# Designing a minibinder for polyhydroxyalkanoic acid synthase

The target is polyhydroxyalkanoic acid synthase from Litoribrevibacter albus.

Target sequence: MSFDKGQFVENPCFRVECSAFNPRWFSGMAKISVKKDHNLGLEQALKDAEQLALMLADRFDAKYEWKGNKLVFHRTGVKGFLDVTETTLEIHVELALLMRPFKAVVEREIHNYLEKELR

Starting binder: SRELILEMAKGAAFAVAIIVVILARSEENRRRRRRGQNGSEERIRRLFRIALRLADRLEPAIIRELERQQQQQ

In silico complex, binder last:
């Protein structure tokens, strides 16, 4: 059961100017956030991130750019960033409202991957 | 329209691929603790293949389902 059931459901993600819940930035869209530790060191992690970004951006018609150690990416319907530090990889993905039916599919496929790969 | 359906399906596949790759990278690193090892390029290619396999299964299924829904109108 959600904590704020009425406002979240009623909020149309189609328009992004309501700041009642997020005075700094609007977040009425579906969001997925993952943070994981690594011990690659900053330089190797940045190299890995860019190699993956190049391959994924080409396959999925996405664009990316670096803002410091943050790899910002976007395409139609999806945007987000990967934040790389000495010890962590943190990814934030925001799905446009039209992608809302796919949030459950995305989460299910991630869960299935974790079950199969982690056994 | 069909163009919108294709873009939405590709977007969903992209979201799955990028998140799975990050999760797989973190888990691989946790298990093996490979730092400075020569296998970094091989690891990246492996992660990319995992992402592509998931996307290749997901994208057409989503496209077919969305086209079916639109045809039923």
């Amino acid at each position: 059961m959600s904590f704020d059931k009425g406002q979240f459901v009623e909020n149309p993600c189609f328009r992004v100017e309501c700041s009642a819940f997020n005075p700094r930035w609007f977040s009425g869209m579906a969001k997925i956030s993952v943070k994981k530790d690594h011990n690659l060191g900053l330089e190797q992690a940045l190299k890995d991130a860019e190699q993956l970004a190049l391959m994924l951006a080409d396959r999925f018609d996405a664009k990316y750019e670096w803002k410091g150690n943050k790899l910002v990416f976007h395409r139609t319907g999806v945007k987000g960033f990967l934040d790389v530090t000495e010890t962590t990889l943190e990814i934030h993905v925001e799905l446009a409202l039209l992608m809302r039916p796919f949030k459950a599919v995305v989460e299910r496929e991630i869960h299935n991957y974790l079950e199969k790969e982690l056994r | 329209s069909r163009e919108l359906i294709l873009e939405m399906a590709k977007g969903a596949a992209f979201a799955v691929a990028i998140i799975v790759v990050i999760l797989a990278r973190s888990e691989e690193n946790r298990r093996r603790r490979r730092r400075g090892q020569n296998g970094s390029e091989e690891r990246i290619r492996r992660l990319f293949r995992i992402a592509l396999r998931l996307a290749d299964r997901l994208e057409p299924a989503i496209i077919r389902e969305l086209e079916r829904q639109q045809q039923q109108q």

All structures and outcomes here are model predictions, untested by experiment.

## Both helices along the target's nonpolar face

The first variant changes G to M at position 11, in the binder's first helix, where glycine only grazes target R75, V78 and M99. It underperforms the starting design in silico. No reliable pose emerges, perhaps because methionine needs more room than this spot offers.

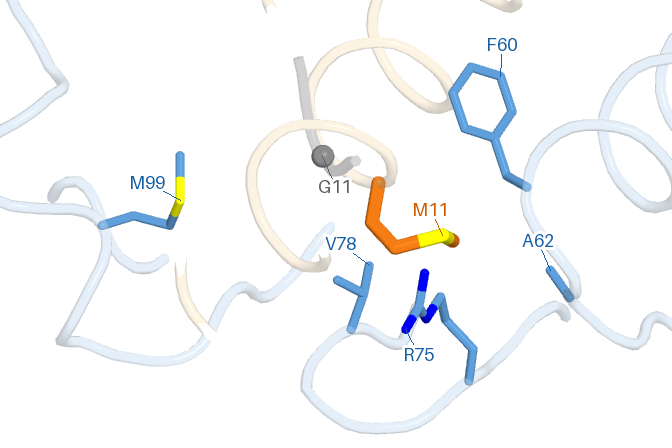
G to M at position 11 near target R75, V78 and M99, with the old side chain gray, the new one orange and target residues blue. The close-ups each come from a single predicted structure, whose polar contacts are dashed; the description keeps to bonds found in a majority of the models.

Next come M to F at position 8 and V to I at position 16. Binder M8 rests on target L98, M99 and F102, and binder V16 on target V106. Predicted affinity falls, and the binder's placement becomes uncertain. Either bulkier side chain could be responsible.

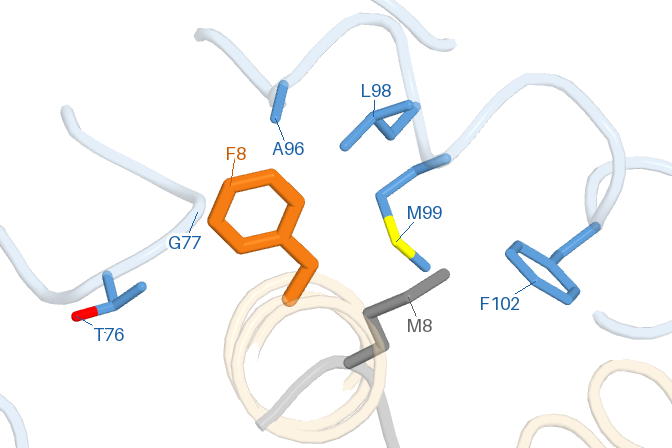
M to F at position 8, beside target L98, M99 and F102.

In the second helix, L to R at position 58 replaces a leucine lying against target E109. This variant underperforms in silico. A salt bridge might seem available, but no convincing complex forms, suggesting that leucine's nonpolar packing matters more.

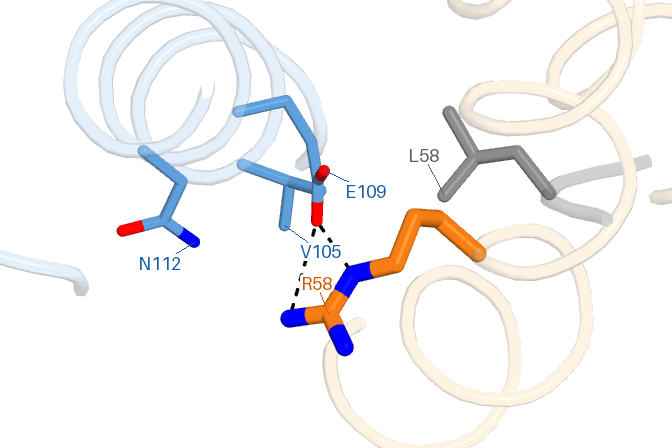
L to R at position 58, near target V105 and E109.

I to L at position 19 reshapes a side chain nestled against target I32, V93 and I110. Predicted affinity drops, with no dependable pose. Since the two residues are isomers, the site probably senses where the side chain branches.

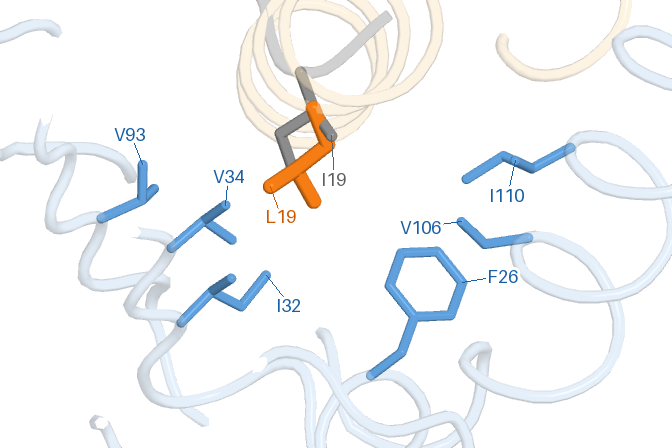
I to L at position 19, among target I32, V93 and I110.

R to A at position 57 removes a positive charge close to the similarly charged target K116. The result underperforms in silico and cannot be placed with confidence. That contact does not explain the loss, since relieving repulsion would be expected to help.

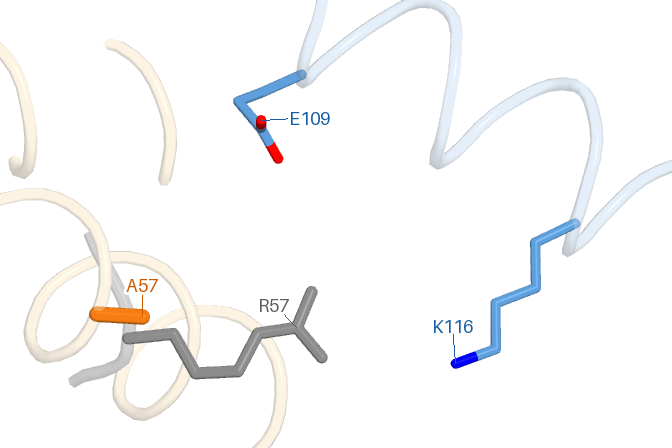
R to A at position 57, near target E109 and K116.

K to L at position 10 is paired with L to A at position 54. Binder K10 leans on target F60 and R75 and forms a salt bridge with target D61, while binder L54 just brushes target E109. Predicted affinity declines, and the starting design remains the running best. The pose is unresolved; losing the salt bridge is a plausible cause, though the pair cannot establish it.

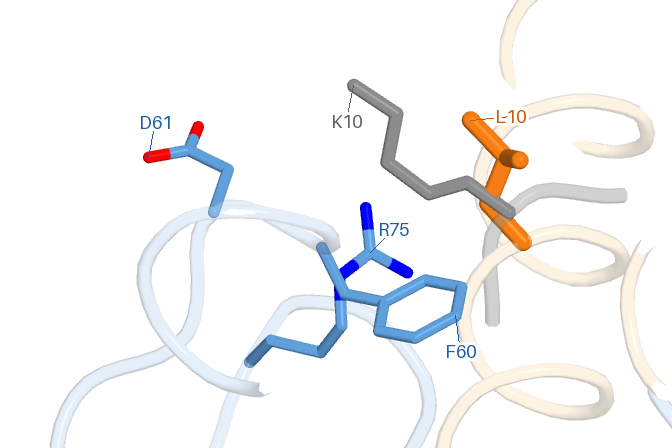
K to L at position 10, beside target F60, D61 and R75.

## Around target L56, F60 and Y113

The next variant combines F to Y at position 48 with A to L at position 61. Binder F48 sits on target M55 and L56, whereas binder A61 has no persistent contact. The pair outperforms the starting design in silico and becomes the running best. Tyrosine keeps the same partners, and leucine still makes no lasting contact. Packing around target M99 rearranges, but nothing clearly explains the gain or assigns it to either substitution.

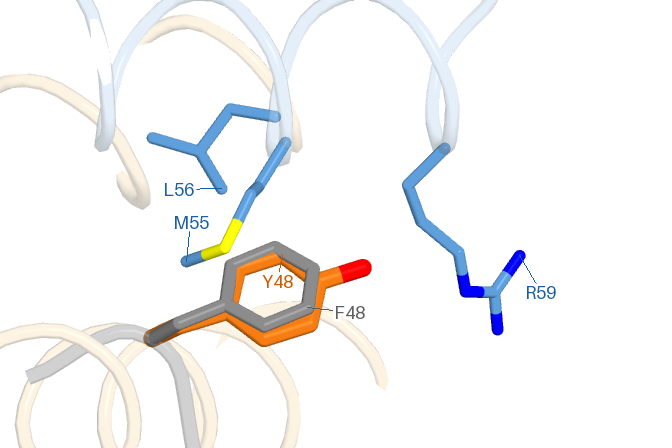
F to Y at position 48, beside target M55 and L56.

L to A at position 54 now comes alone, on a background where the leucine lies against target Y113. Predicted affinity rises, and the substitution is carried forward. Alanine hardly reaches Y113, but binder A13 regains target F60 and binder I22 picks up target K36 and I91, although some other contacts lapse. The smaller residue may let the helices settle differently. This also points to position 10 as the earlier pair's problem, though the backgrounds differ.

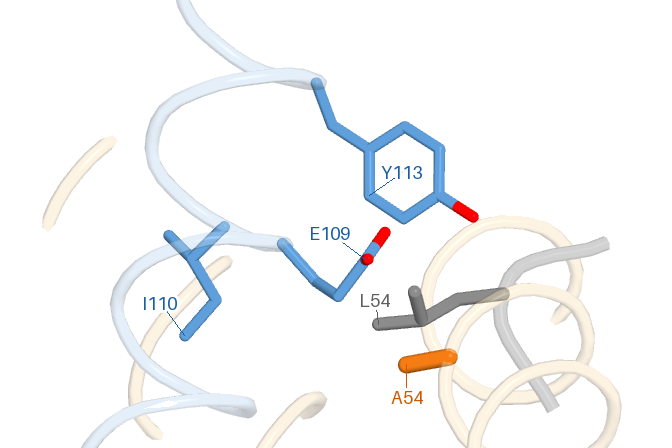
L to A at position 54, near target E109, I110 and Y113.

L to F at position 52 enlarges a residue touching target R59 and F60. Predicted affinity falls sharply. The ring adds target L56, but binder I22 loses target K36 and binder R43 loses its salt bridge to target D48. Extra bulk here probably disturbs the fit farther along.

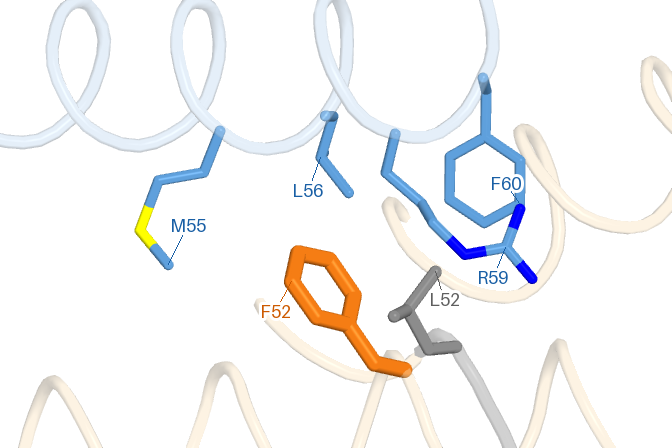
L to F at position 52, beside target L56, R59 and F60.

Back in the first helix, A to L at position 17 alters another partner of target F60. This variant underperforms by a wide margin in silico. It has no credible pose, as might be expected if the gap beside the ring holds little more than a methyl group.

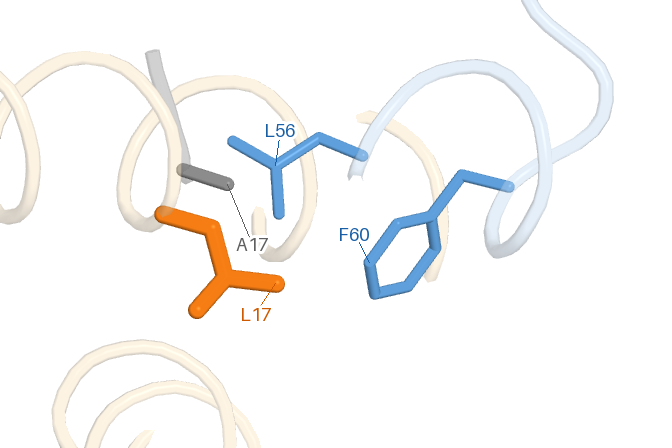
A to L at position 17, near target L56 and F60.

V to M at position 20 accompanies R to E at position 53. Binder V20 makes only glancing contact with target I110, and binder R53 lies along target Y113. Together they lower predicted affinity. Methionine reaches target I110, Y113 and L114, while glutamate hydrogen-bonds to Y113 but sits near the negative target E117. Repulsion or crowding could outweigh the added contacts.

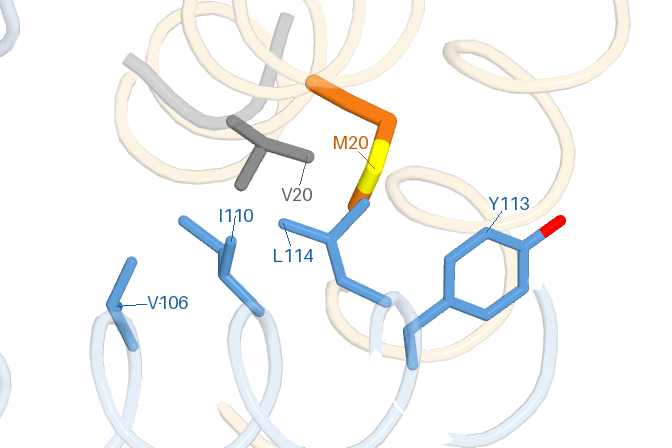
V to M at position 20, among target I110, Y113 and L114.

## The target's strands and adjoining loop

I to R at position 18 puts a charged residue where isoleucine meets target F73 and I91. It outperforms the running best in silico and takes its place. Arginine retains both partners and extends to target L56, while binder R25 gains target H38 and binder I62 regains target F102. Its long aliphatic stem likely supplies useful reach; no salt bridge accounts for the gain.

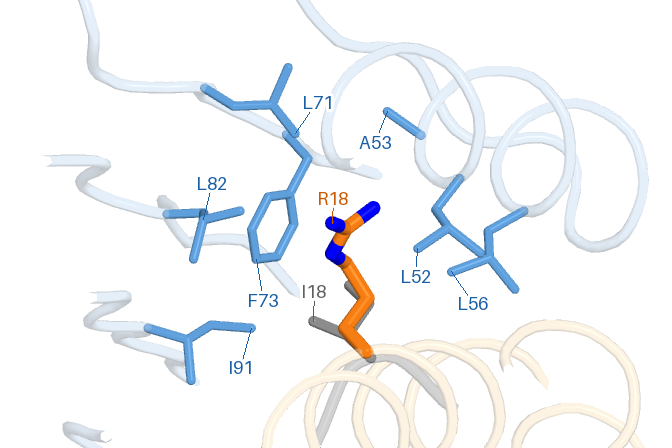
I to R at position 18, among target L56, F73 and I91.

R to L at position 25 comes with S to A at position 26. Binder R25 hydrogen-bonds to the backbone of target D37 and rests on target H38 and L40, and binder S26 touches target K36. Predicted affinity is essentially unchanged, so neither is kept. The pose shifts, with leucine against target L40, D48 and L89 and alanine still on K36. New packing may offset the lost hydrogen bond.

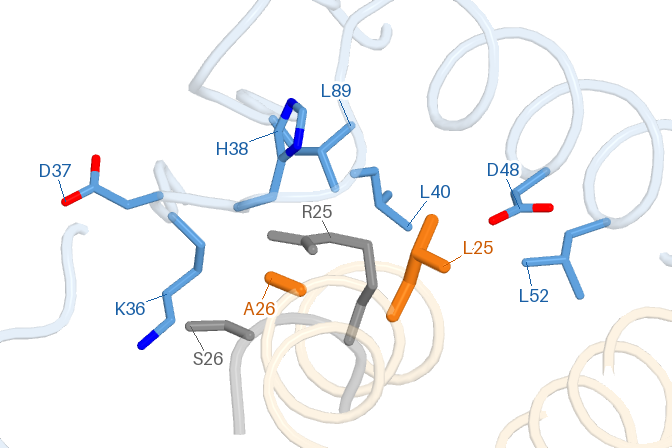
R to L at position 25 and S to A at position 26, near target K36, D37, L40 and L89.

## The flanks of the interface

A to G at position 55 strips a second-helix methyl group from target F60. The variant heavily underperforms in silico. Glycine scarcely meets the ring, and binder R18 loses target L56. Weaker packing and a more flexible helix could both contribute.

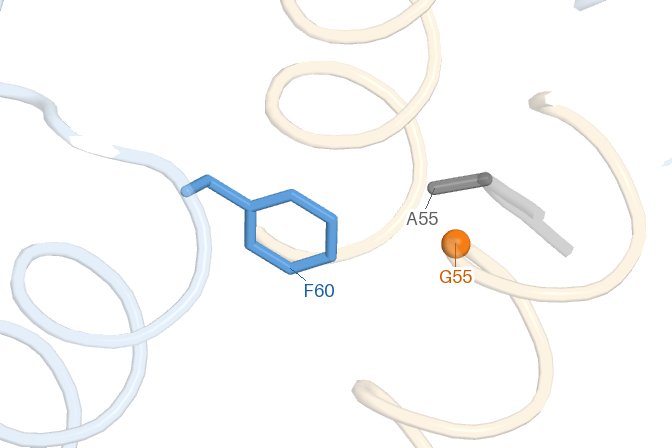
A to G at position 55, beside target F60.

A to V at position 12 is joined by I to M at position 62. Binder A12 skims target L95 and M99, while binder I62 contacts target M99 and F102. Predicted affinity drops steeply. Valine engages L95 and M99 more fully, but methionine leaves its partners and only grazes target V106. Binder K10 also loses target F60 and the D61 salt bridge, suggesting that one or both substitutions displace the first helix.

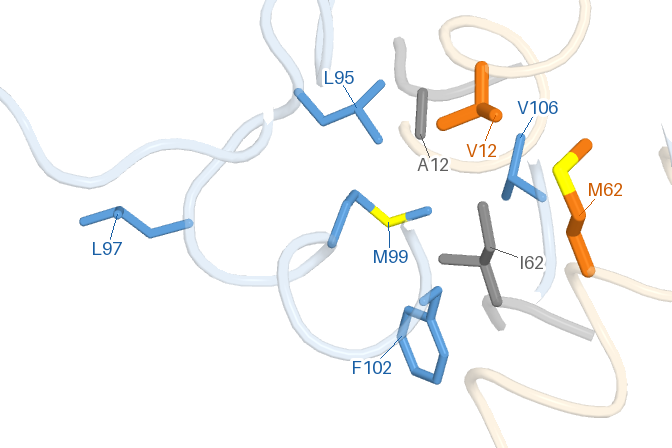
A to V at position 12 and I to M at position 62, near target L95, M99, F102 and V106.

R to K at position 25 keeps the charge of the residue that engages target D37, H38 and L40. In silico, it underperforms. Lysine turns to target L89 and a salt bridge with target D48, and binder S40 loses its hydrogen bond to target Q44. Lysine apparently compensates less well for leaving D37 than the leucine and alanine pair does.

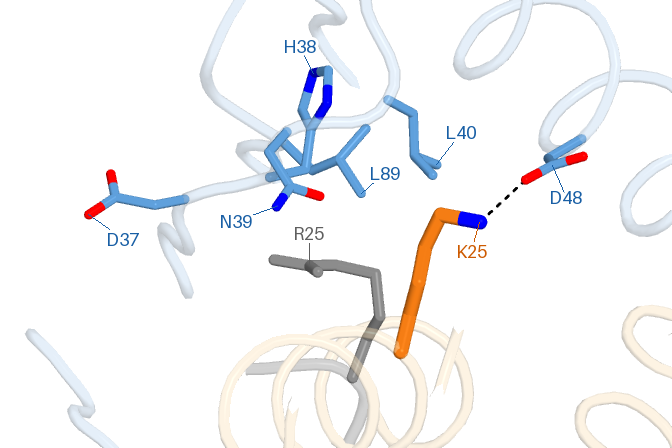
R to K at position 25, near target D37, L40, D48 and L89.

S to R at position 40 replaces the second-helix serine bonded to target Q44. Predicted affinity holds about level, and the running best stands. Arginine forms a salt bridge with target D48 and a hydrogen bond with target Q51, probably an even trade among solvent-exposed polar contacts.

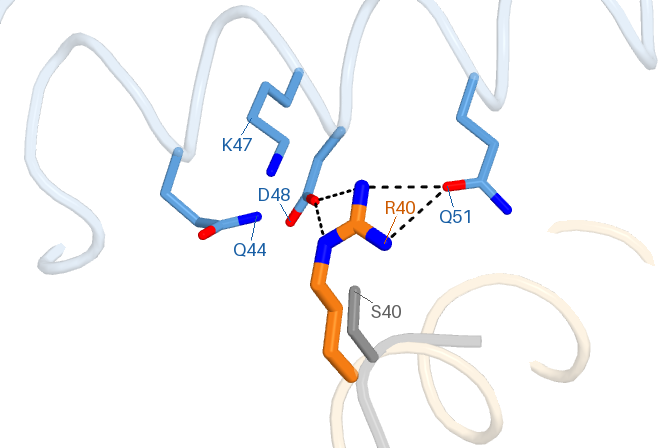
S to R at position 40, near target Q44, D48 and Q51.

I to W at position 62 places a large ring where isoleucine meets target M99 and F102. Predicted affinity plunges, and no trustworthy pose is found. Taken with the methionine-containing pair, this suggests a preference for a compact, branched side chain.

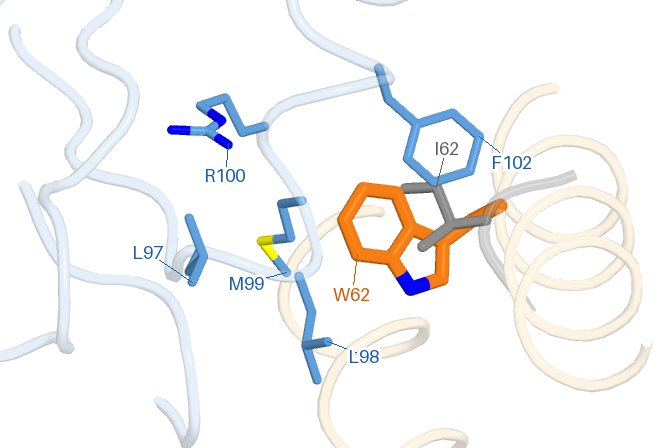
I to W at position 62, beside target M99 and F102.

A to G at position 24 changes a first-helix residue with no consistent target contact. It underperforms badly in silico. Glycine just brushes target L118, while binder R18 loses target L56 and binder R25 loses target H38. Destabilizing the helix is a likelier cause than any direct interaction.

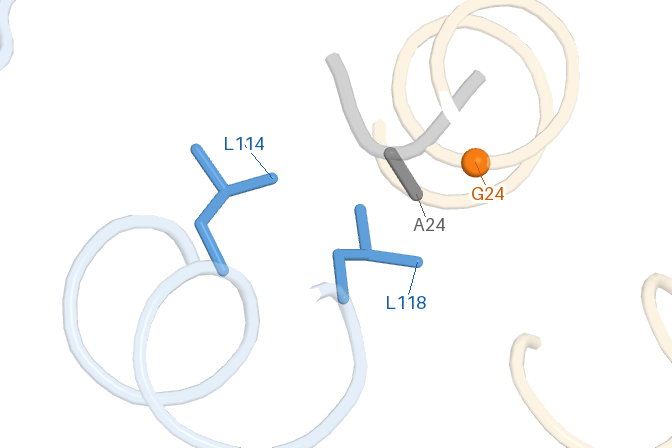
A to G at position 24, near target L114 and L118.

## The complex as a whole

The overall best carries I to R at position 18, F to Y at position 48, L to A at position 54 and A to L at position 61. It far outperforms the starting design in silico, with a confidently modelled interface.

Final binder: SRELILEMAKGAAFAVARIVVILARSEENRRRRRRGQNGSEERIRRLYRIALRAADRLEPLIIRELERQQQQQ

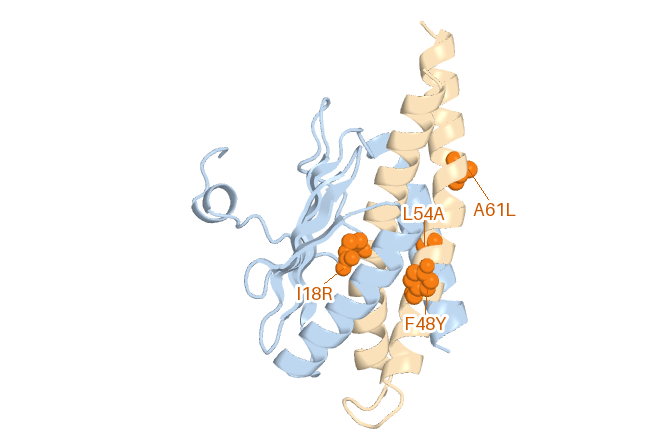
The final complex, with the target pale blue, the binder pale orange and side chains that differ from the start as orange spheres.

The predictions favor a close fit around target F60, using alanines at binder positions 13, 17 and 55 and leucine at 52. Binder F14 spans target L56, F60, F73 and V78, although it is never varied. Long-stemmed arginine suits position 18, isoleucine suits 19 and 62, and an aromatic ring at 48 covers target M55 and L56. Position 54 does better small, while 11 favors glycine over methionine and 58 leucine over arginine.

Around this core, the modelled interface has salt bridges from binder E7, K10, R43, D56 and R57 to target R75, D61, D48, R59 and E109, respectively. Binder R25 holds the D37 backbone in the target's loop, and position 40 accepts serine or arginine. The predictions disfavor added bulk beside target F60, tryptophan at 62, lysine at 25, removing R57, and glycine in place of the helical alanines at 24 and 55. A new contact does not by itself raise predicted affinity, so each should be weighed against the fit of both helices.